The target is a BRK domain-containing protein from a cyanobacterium (Cyanophyceae), and the sequence shown may be one domain of a longer protein. The binder is a nanobody, a single antibody domain that meets its target mainly through its CDR loops.

Target sequence: MTVVSIGVQGAYTWESYETNLQKLKDWLEQHPEYEVVGPPRRLFYNSPMTPESIKMSEVQIAIALNFPQSPLM
Starting nanobody sequence: QVQLQESGGGLVQAGGSLRLSCAASGRTDSIGTMGWFRKAPGKEREFVAAILYNLDSIYYADSVKGRFAFSRDNAKNTVYLQMNSLKPEDTAVYYCVAGERGSQRIREPEFYDYWGQGTQVTVSS

This is the structural model for those sequences.
């Protein structure tokens, strides 16, 4: 499974998620050769007890390459 | 197969509002994108707004941004277009569209597999 992703340092806030998700969406808008094949995912690498300044996470969108499979006739 | 049925078109004065509806039926679980195009006499089909369901992302044409609001009813496979501050240049047949794929080609009319019959919107000055 192919993903586009962005690694994130810092607290696990909704604002951080939305900001980084928007960066991925903006990137995908410029790359129409990719098809989005699932909803966005957030991965948390640290426990809730880890200090916020060193917490690590990731935002991912699952994609597939779609050049030769266009539905248009 | 997916069938699309539009409603809500009509005649309205400039500055007025209309709400278009589009109900999808058939194999609606296969829909990845849904949206609206419009066709005015003497013009090509123009993208208006669409949702890419997997991202829950709504996109608008620049000409309608801030005036039109796209929404959906998750339970009924229905999308809506709330059209406010209407201008005579918004006069067109509005088509509901749906595609099985979830790519960013949502602004291309050729991307969409399914088209409704259209509903006329007329904005008088």
């Amino acid at each position: 499974m192919t993903v586009v992703s962005i690694g994130v340092q810092g607290a696990y806030t909704w604002e951080s998620y939305e900001t980084n998700l928007q960066k991925l969406k903006d990137w995908l808008e410029q790359h129409p050769e990719y098809e989005v094949v699932g909803p966005p995912r957030r991965l948390f690498y640290n426990s809730p007890m880890t200090p916020e300044s060193i917490k690590m996470s990731e935002v991912q969108i699952a994609i597939a390459l779609n050049f030769p499979q266009s539905p248009l006739m | 197969q997916v069938q699309l049925q539009e409603s809500g078109g009509g005649l309205v004065q400039a500055g007025g509002s209309l709400r278009l509806s589009c109900a999808a039926s058939g194999r609606t679980d296969s829909i990845g994108t849904m949206g609206w195009f419009r066709k005015a006499p003497g013009k090509e089909r123009e993208f208006v707004a669409a949702i890419l369901y997997n991202l829950d992302s709504i996109y608008y044409a620049d000409s309608v941004k801030g005036r039109f609001a796209f929404s959906r009813d998750n339970a009924k496979n229905t999308v809506y277009l709330q059209m406010n501050s209407l201008k005579p240049e918004d006069t067109a047949v509005y088509y509901c569209v749906a595609g099985e794929r979830g790519s960013q080609r949502i602004r291309e009319p050729e991307f969409y597999d399914y088209w409704g019959q259209g509903t006329q919107v007329t904005v008088s000055s």

Residues are numbered sequentially along each chain as shown, not by an antibody scheme. All structures and binding outcomes described here come from computation; none has been confirmed at the bench.

The modelled site on the target combines a helical stretch (Lys25, Leu28, Glu29), a strand (Tyr34, Glu35, Val36) with the adjoining loop (Val37 to Pro40), and the nearby Pro32, Ile61 and Asn66. It is therefore a mixed surface, with nonpolar patches beside acidic and basic side chains. The starting nanobody meets it with CDR2 and CDR3. In CDR2, Leu55 packs among the target's Lys25, Val36, Pro40 and Ile61, while Asn54 and Ser57 form hydrogen bonds to the target's Val36 and Lys25. In CDR3, Arg101 and Arg107 pair with the target's Glu35 and Glu29. Each trial below is compared with the template, meaning the best design so far.

Trial 1: Arg101Tyr

Predicted status of Arg101Tyr: affinity diminished versus the template. In CDR3, the binder's Arg101 packs against the target's Glu35 and Asn66, forming a salt bridge with the first and a hydrogen bond to the second. The model does not place Tyr101 reliably, so its contacts cannot be read. A likely reason for the loss is charge: tyrosine is neutral and cannot replace the salt bridge to Glu35. The starting design remains the template.

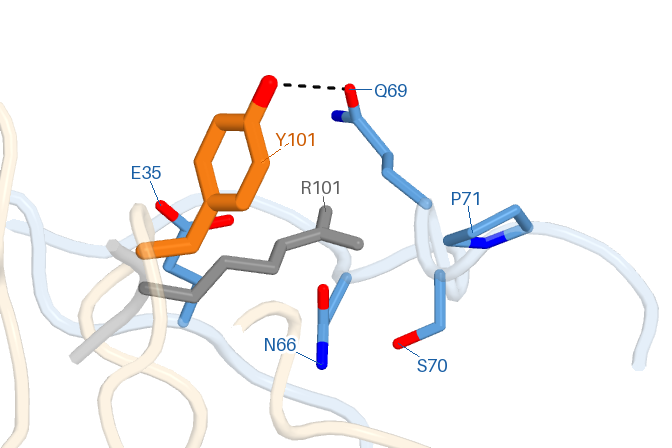
Arg101Tyr with the target's Glu35, Asn66, Gln69, Ser70 and Pro71; the old side chain is gray, the new one orange and the target blue. Throughout, dashed lines are the polar contacts of just the one model drawn; some don't hold up in repeat predictions, and the text doesn't count them.

Trial 2: Gly102Trp

Modelled affinity for the target after Gly102Trp: reduced. The binder's Gly102, also in CDR3, has no side chain and meets the target through a backbone-to-backbone hydrogen bond with Val36. Trp102 has no dependable predicted position. The large, nonpolar ring probably fits poorly beside the strand, perhaps at the expense of that backbone pairing. The template is unchanged.

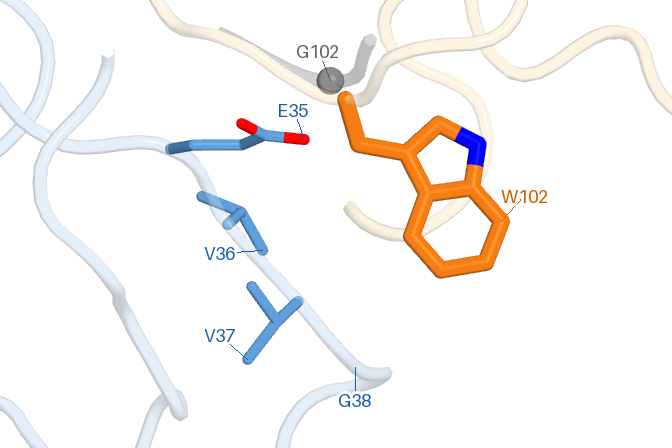
Gly102Trp with the target's Glu35, Val36, Val37 and Gly38.

Trial 3: Tyr112Trp

The takeaway for Tyr112Trp: predicted binding holds steady. The binder's Tyr112 lies near the end of CDR3 and has no lasting contact with the target, and neither does Trp112. Exchanging one aromatic residue for another away from the interface would be expected to matter little. The substitution is not carried forward.

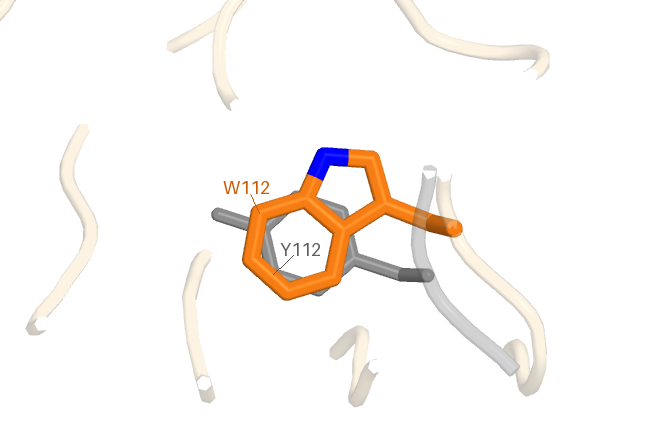
Tyr112Trp, with no target residue close enough to be drawn.

Trial 4: Gly102Ile

Predicted status of Gly102Ile: affinity diminished versus the template. The starting point is again the binder's Gly102 and its backbone hydrogen bond with the target's Val36. As with tryptophan, the new side chain cannot be positioned with confidence. Isoleucine is smaller than tryptophan but equally nonpolar, so greasy character, and not only size, may be unwelcome here. Gly102 stays in the template.

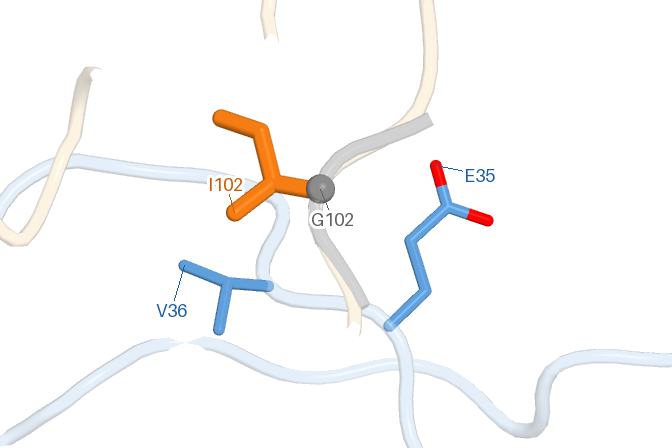
Gly102Ile with the target's Glu35 and Val36.

Trial 5: Gly102Glu

Modelled affinity for the target after Gly102Glu: improved. The binder's Glu102 keeps the backbone-to-backbone hydrogen bond with the target's Val36 and adds side-chain packing on the same residue. Nearby in CDR2, the binder's Asn54 gives up its side-chain hydrogen bond to the backbone of Val36 and gains packing on the target's Pro39. Glutamate may succeed where the nonpolar residues do not because it adds contact while remaining polar, although the contacts alone do not settle the point. Gly102Glu enters the template.

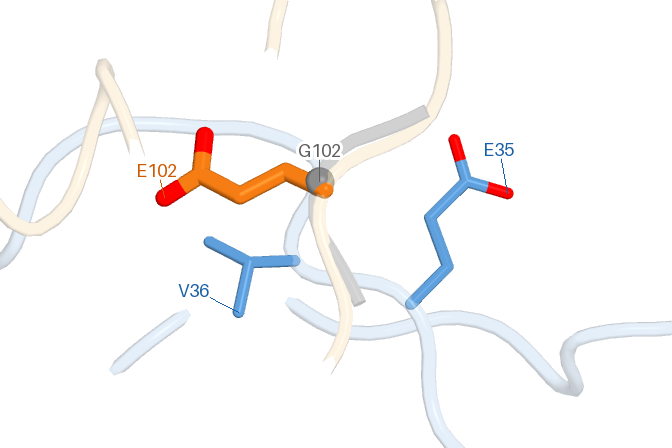
Gly102Glu with the target's Glu35 and Val36.

Trial 6: Arg105Trp

The takeaway for Arg105Trp: predicted binding deteriorates sharply. In the template, the binder's Arg105 in CDR3 makes only marginal contact with the target's Pro32 and Asn66. Trp105 has no trustworthy placement. The substitution replaces a positive charge with a bulky nonpolar ring, which may disturb this part of the loop, but such slight contacts do not explain so large a loss. Arg105 is retained.

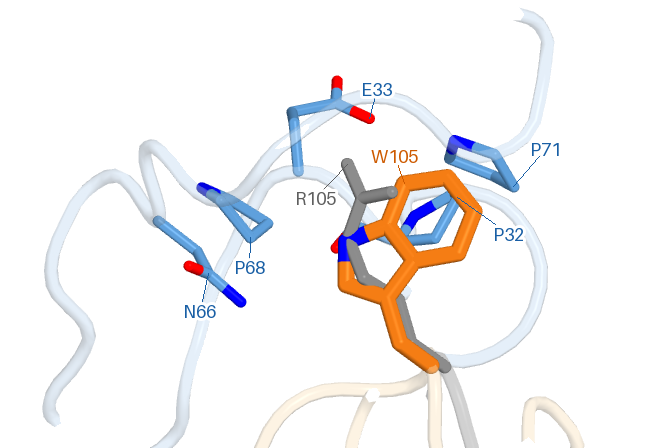
Arg105Trp with the target's Pro32, Glu33, Asn66, Pro68 and Pro71.

Trial 7: Gln104Asp

Predicted status of Gln104Asp: affinity greatly diminished versus the template. The binder's Gln104, in the middle of CDR3, packs on the target's Leu28, Glu29 and Pro32. Asp104 is not confidently positioned. Aspartate is shorter and negatively charged, so repulsion from the target's Glu29 is a likely contributor. Gln104 stays in place.

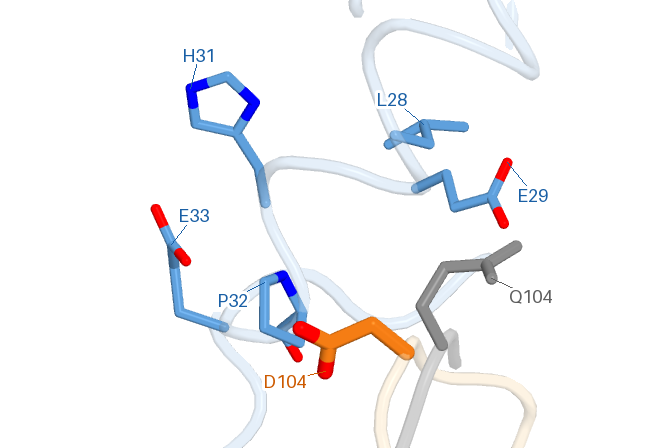
Gln104Asp, with the variant laid onto the earlier design's pose, beside the target's Leu28, Glu29, His31, Pro32 and Glu33.

Trial 8: Asn54Tyr

Modelled affinity for the target after Asn54Tyr: improved. In the template, the binder's Asn54 in CDR2 packs on the target's Gly38 and Pro39. Tyr54 keeps both contacts and extends them to Val36 and Val37. The larger aromatic side chain probably covers more of this mostly nonpolar stretch than the small, polar asparagine can. Asn54Tyr joins Gly102Glu in the template.

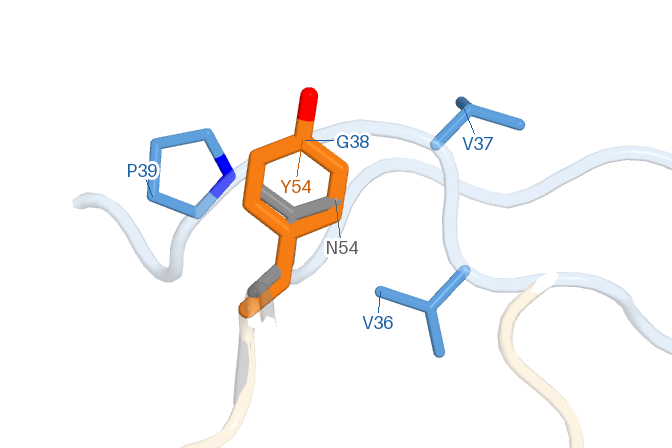
Asn54Tyr with the target's Val36, Val37, Gly38 and Pro39.

Trial 9: Glu108Leu

The takeaway for Glu108Leu: predicted binding holds steady. The binder's Glu108 sits in the later part of CDR3 without any lasting target contact, and Leu108 makes none either. Even a change from charged to nonpolar appears to have little influence where the target is not touched. Glu108 remains in the template.

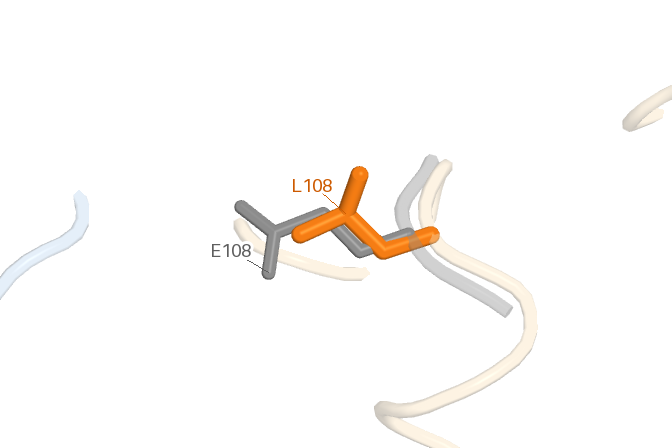
Glu108Leu, with no target residue close enough to be drawn.

Trial 10: Leu55Asn

Predicted status of Leu55Asn: affinity greatly diminished versus the template. The binder's Leu55 in CDR2 packs on the target's Lys25, Val36, Pro40 and Ile61, and its backbone forms a hydrogen bond to Lys25. The model gives no reliable position for Asn55. Asparagine is polar and probably a poor substitute for leucine among the nonpolar side chains of Val36, Pro40 and Ile61. Leu55 is kept.

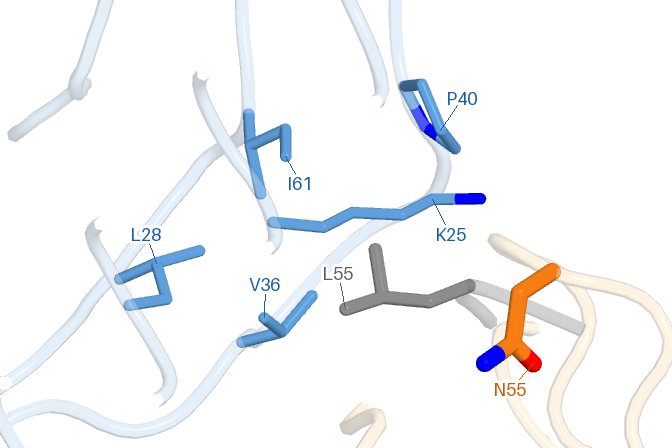
Leu55Asn with the target's Lys25, Leu28, Val36, Pro40 and Ile61.

Trial 11: Tyr59Glu

Modelled affinity for the target after Tyr59Glu: strongly reduced. The binder's Tyr59, at the far side of CDR2, touches the target's Glu29 only lightly in the template. Glu59 cannot be placed with confidence. Setting a negative charge near the target's Glu29 is likely to be unfavorable, though the weak original contact does not account for the full size of the drop. Tyr59 is retained.

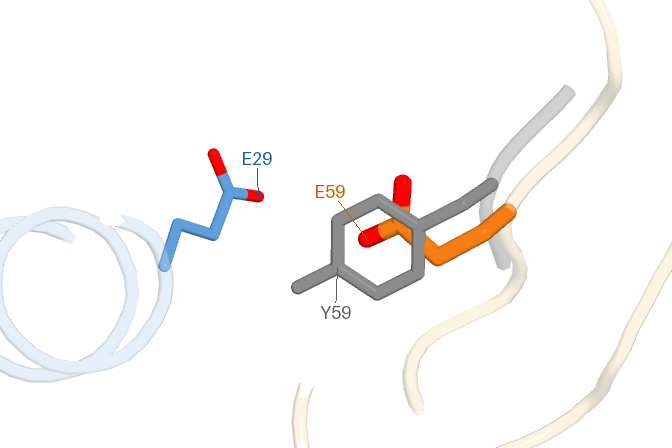
Tyr59Glu with the target's Glu29.

Trial 12: Leu55Trp

The takeaway for Leu55Trp: predicted binding deteriorates sharply. This substitution returns to the binder's Leu55, which rests among the target's Lys25, Val36, Pro40 and Ile61. Trp55 is nonpolar, as leucine is, yet its position is not resolved with any certainty. Size is the probable difficulty, since the space that holds leucine may not admit a much larger ring system. The template keeps Leu55.

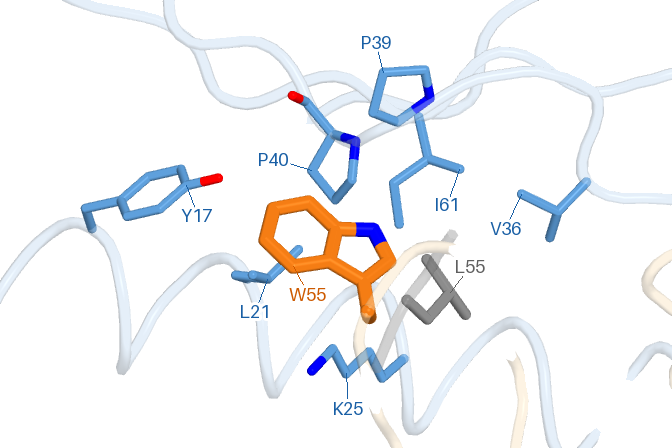
Leu55Trp, with the variant laid onto the earlier design's pose, beside the target's Tyr17, Leu21, Lys25, Val36, Pro39, Pro40 and Ile61.

Trial 13: Gln104Pro

Predicted status of Gln104Pro: affinity greatly diminished versus the template. The binder's Gln104 now packs on the target's Glu29 and Pro32. Pro104 touches both and Leu28 as well, while the binder's neighboring Ser103 gains a hydrogen bond to the target's Asn66. These contacts do not explain the loss; if anything, they point the other way. Proline's restricted backbone may carry a cost within the loop that a contact list does not show. Gln104 remains.

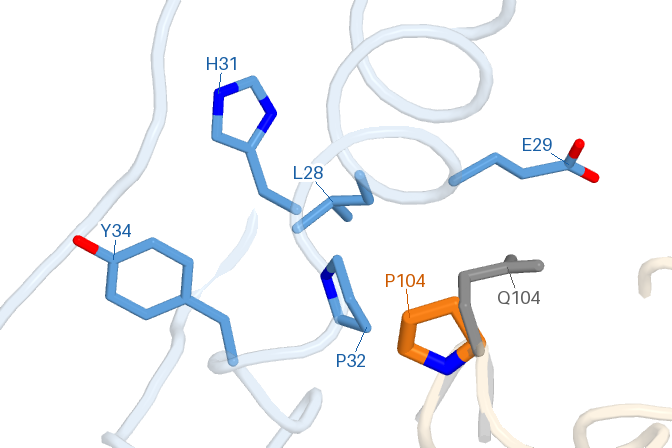
Gln104Pro with the target's Leu28, Glu29, His31, Pro32 and Tyr34.

Trial 14: Tyr54Arg

Modelled affinity for the target after Tyr54Arg: reduced. The binder's Tyr54 packs on the target's Val36, Val37, Gly38 and Pro39. Arg54 keeps the first three, loses Pro39, and adds a side-chain hydrogen bond to the backbone of Val36; the binder's Ser103 also gains a hydrogen bond to the target's Asn66. The extra hydrogen bonds do not offset the change in the prediction, perhaps because a charged side chain suits this nonpolar surface less well than an aromatic one. Tyr54 stays in the template.

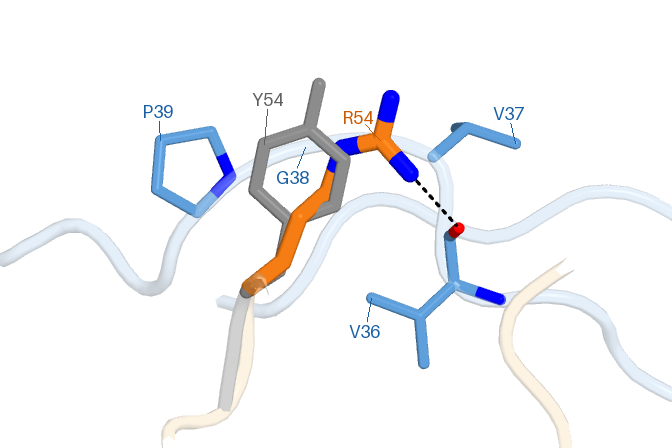
Tyr54Arg with the target's Val36, Val37, Gly38 and Pro39.

Trial 15: Tyr54Phe

The takeaway for Tyr54Phe: predicted binding holds steady. Phe54 packs on the same target residues as the binder's Tyr54: Val36, Val37, Gly38 and Pro39. The two side chains differ only by a hydroxyl group, which therefore seems to contribute little, leaving the aromatic ring as the probable source of the benefit. The template retains tyrosine.

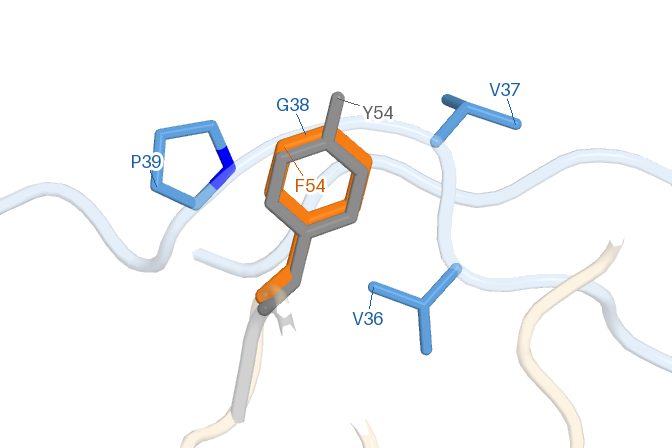
Tyr54Phe with the target's Val36, Val37, Gly38 and Pro39.

Trial 16: Gln104Tyr

Predicted status of Gln104Tyr: affinity improved over the template. The binder's Gln104 packs on the target's Glu29 and Pro32, and Tyr104 covers these and Leu28. A larger, uncharged aromatic side chain probably suits this patch, although Pro104 reaches the same residues and fares badly, so the list of contacts cannot be the whole explanation. Gln104Tyr is carried forward.

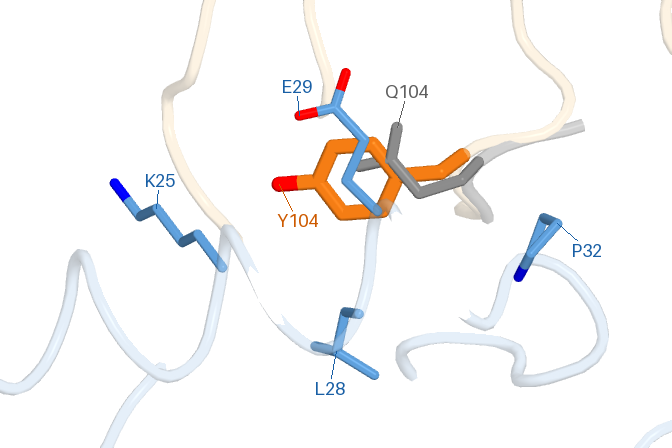
Gln104Tyr with the target's Lys25, Leu28, Glu29 and Pro32.

The final design

The best design overall carries Asn54Tyr, Gly102Glu and Gln104Tyr. Its affinity is predicted to be far better than that of the starting nanobody, and its modelled interface is held with moderate confidence.

Final nanobody sequence: QVQLQESGGGLVQAGGSLRLSCAASGRTDSIGTMGWFRKAPGKEREFVAAILYYLDSIYYADSVKGRFAFSRDNAKNTVYLQMNSLKPEDTAVYYCVAGERESYRIREPEFYDYWGQGTQVTVSS

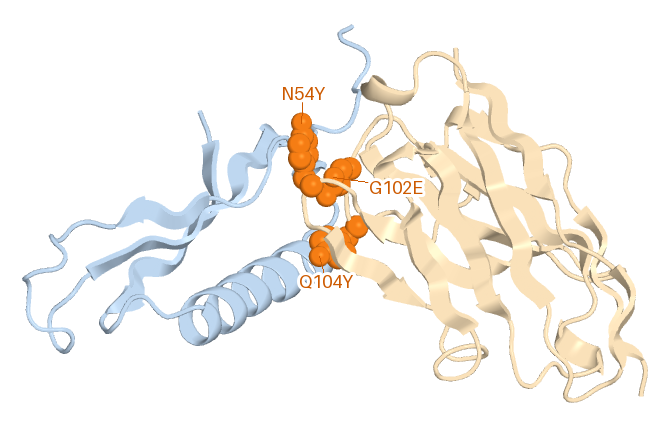
The whole final complex, with the target in pale blue, the binder in pale orange and the side chains that differ from the start as orange spheres.

What this target wants from a binder

The predictions favor a nonpolar anchor of moderate size at binder position 55, set among the target's Lys25, Val36, Pro40 and Ile61. Leucine serves there, whereas polar asparagine and oversized tryptophan both cost heavily. At position 54, they favor an aromatic ring over the target's Val36 to Pro39: tyrosine and phenylalanine are equivalent, and both asparagine and arginine rank lower.

At position 104, tyrosine is preferred against the target's Leu28, Glu29 and Pro32, while aspartate and proline are best avoided. At position 102, glutamate is favored beside the target's Val36, and tryptophan and isoleucine are not, for reasons that remain partly open.

Arginine is the better choice at position 101, near the target's Glu35 and Asn66, than tyrosine, and at position 105 than tryptophan; no other replacements are tested at either. A new negative charge near the target's Glu29 looks unwise, as aspartate at 104 and glutamate at 59 both suggest. The binder's Arg107 forms a salt bridge with that same Glu29, and Ser57 a hydrogen bond to the target's Lys25; both are sensible to keep, though neither is tested by substitution. Positions 108 and 112, which do not touch the target, offer little to gain from the changes tried.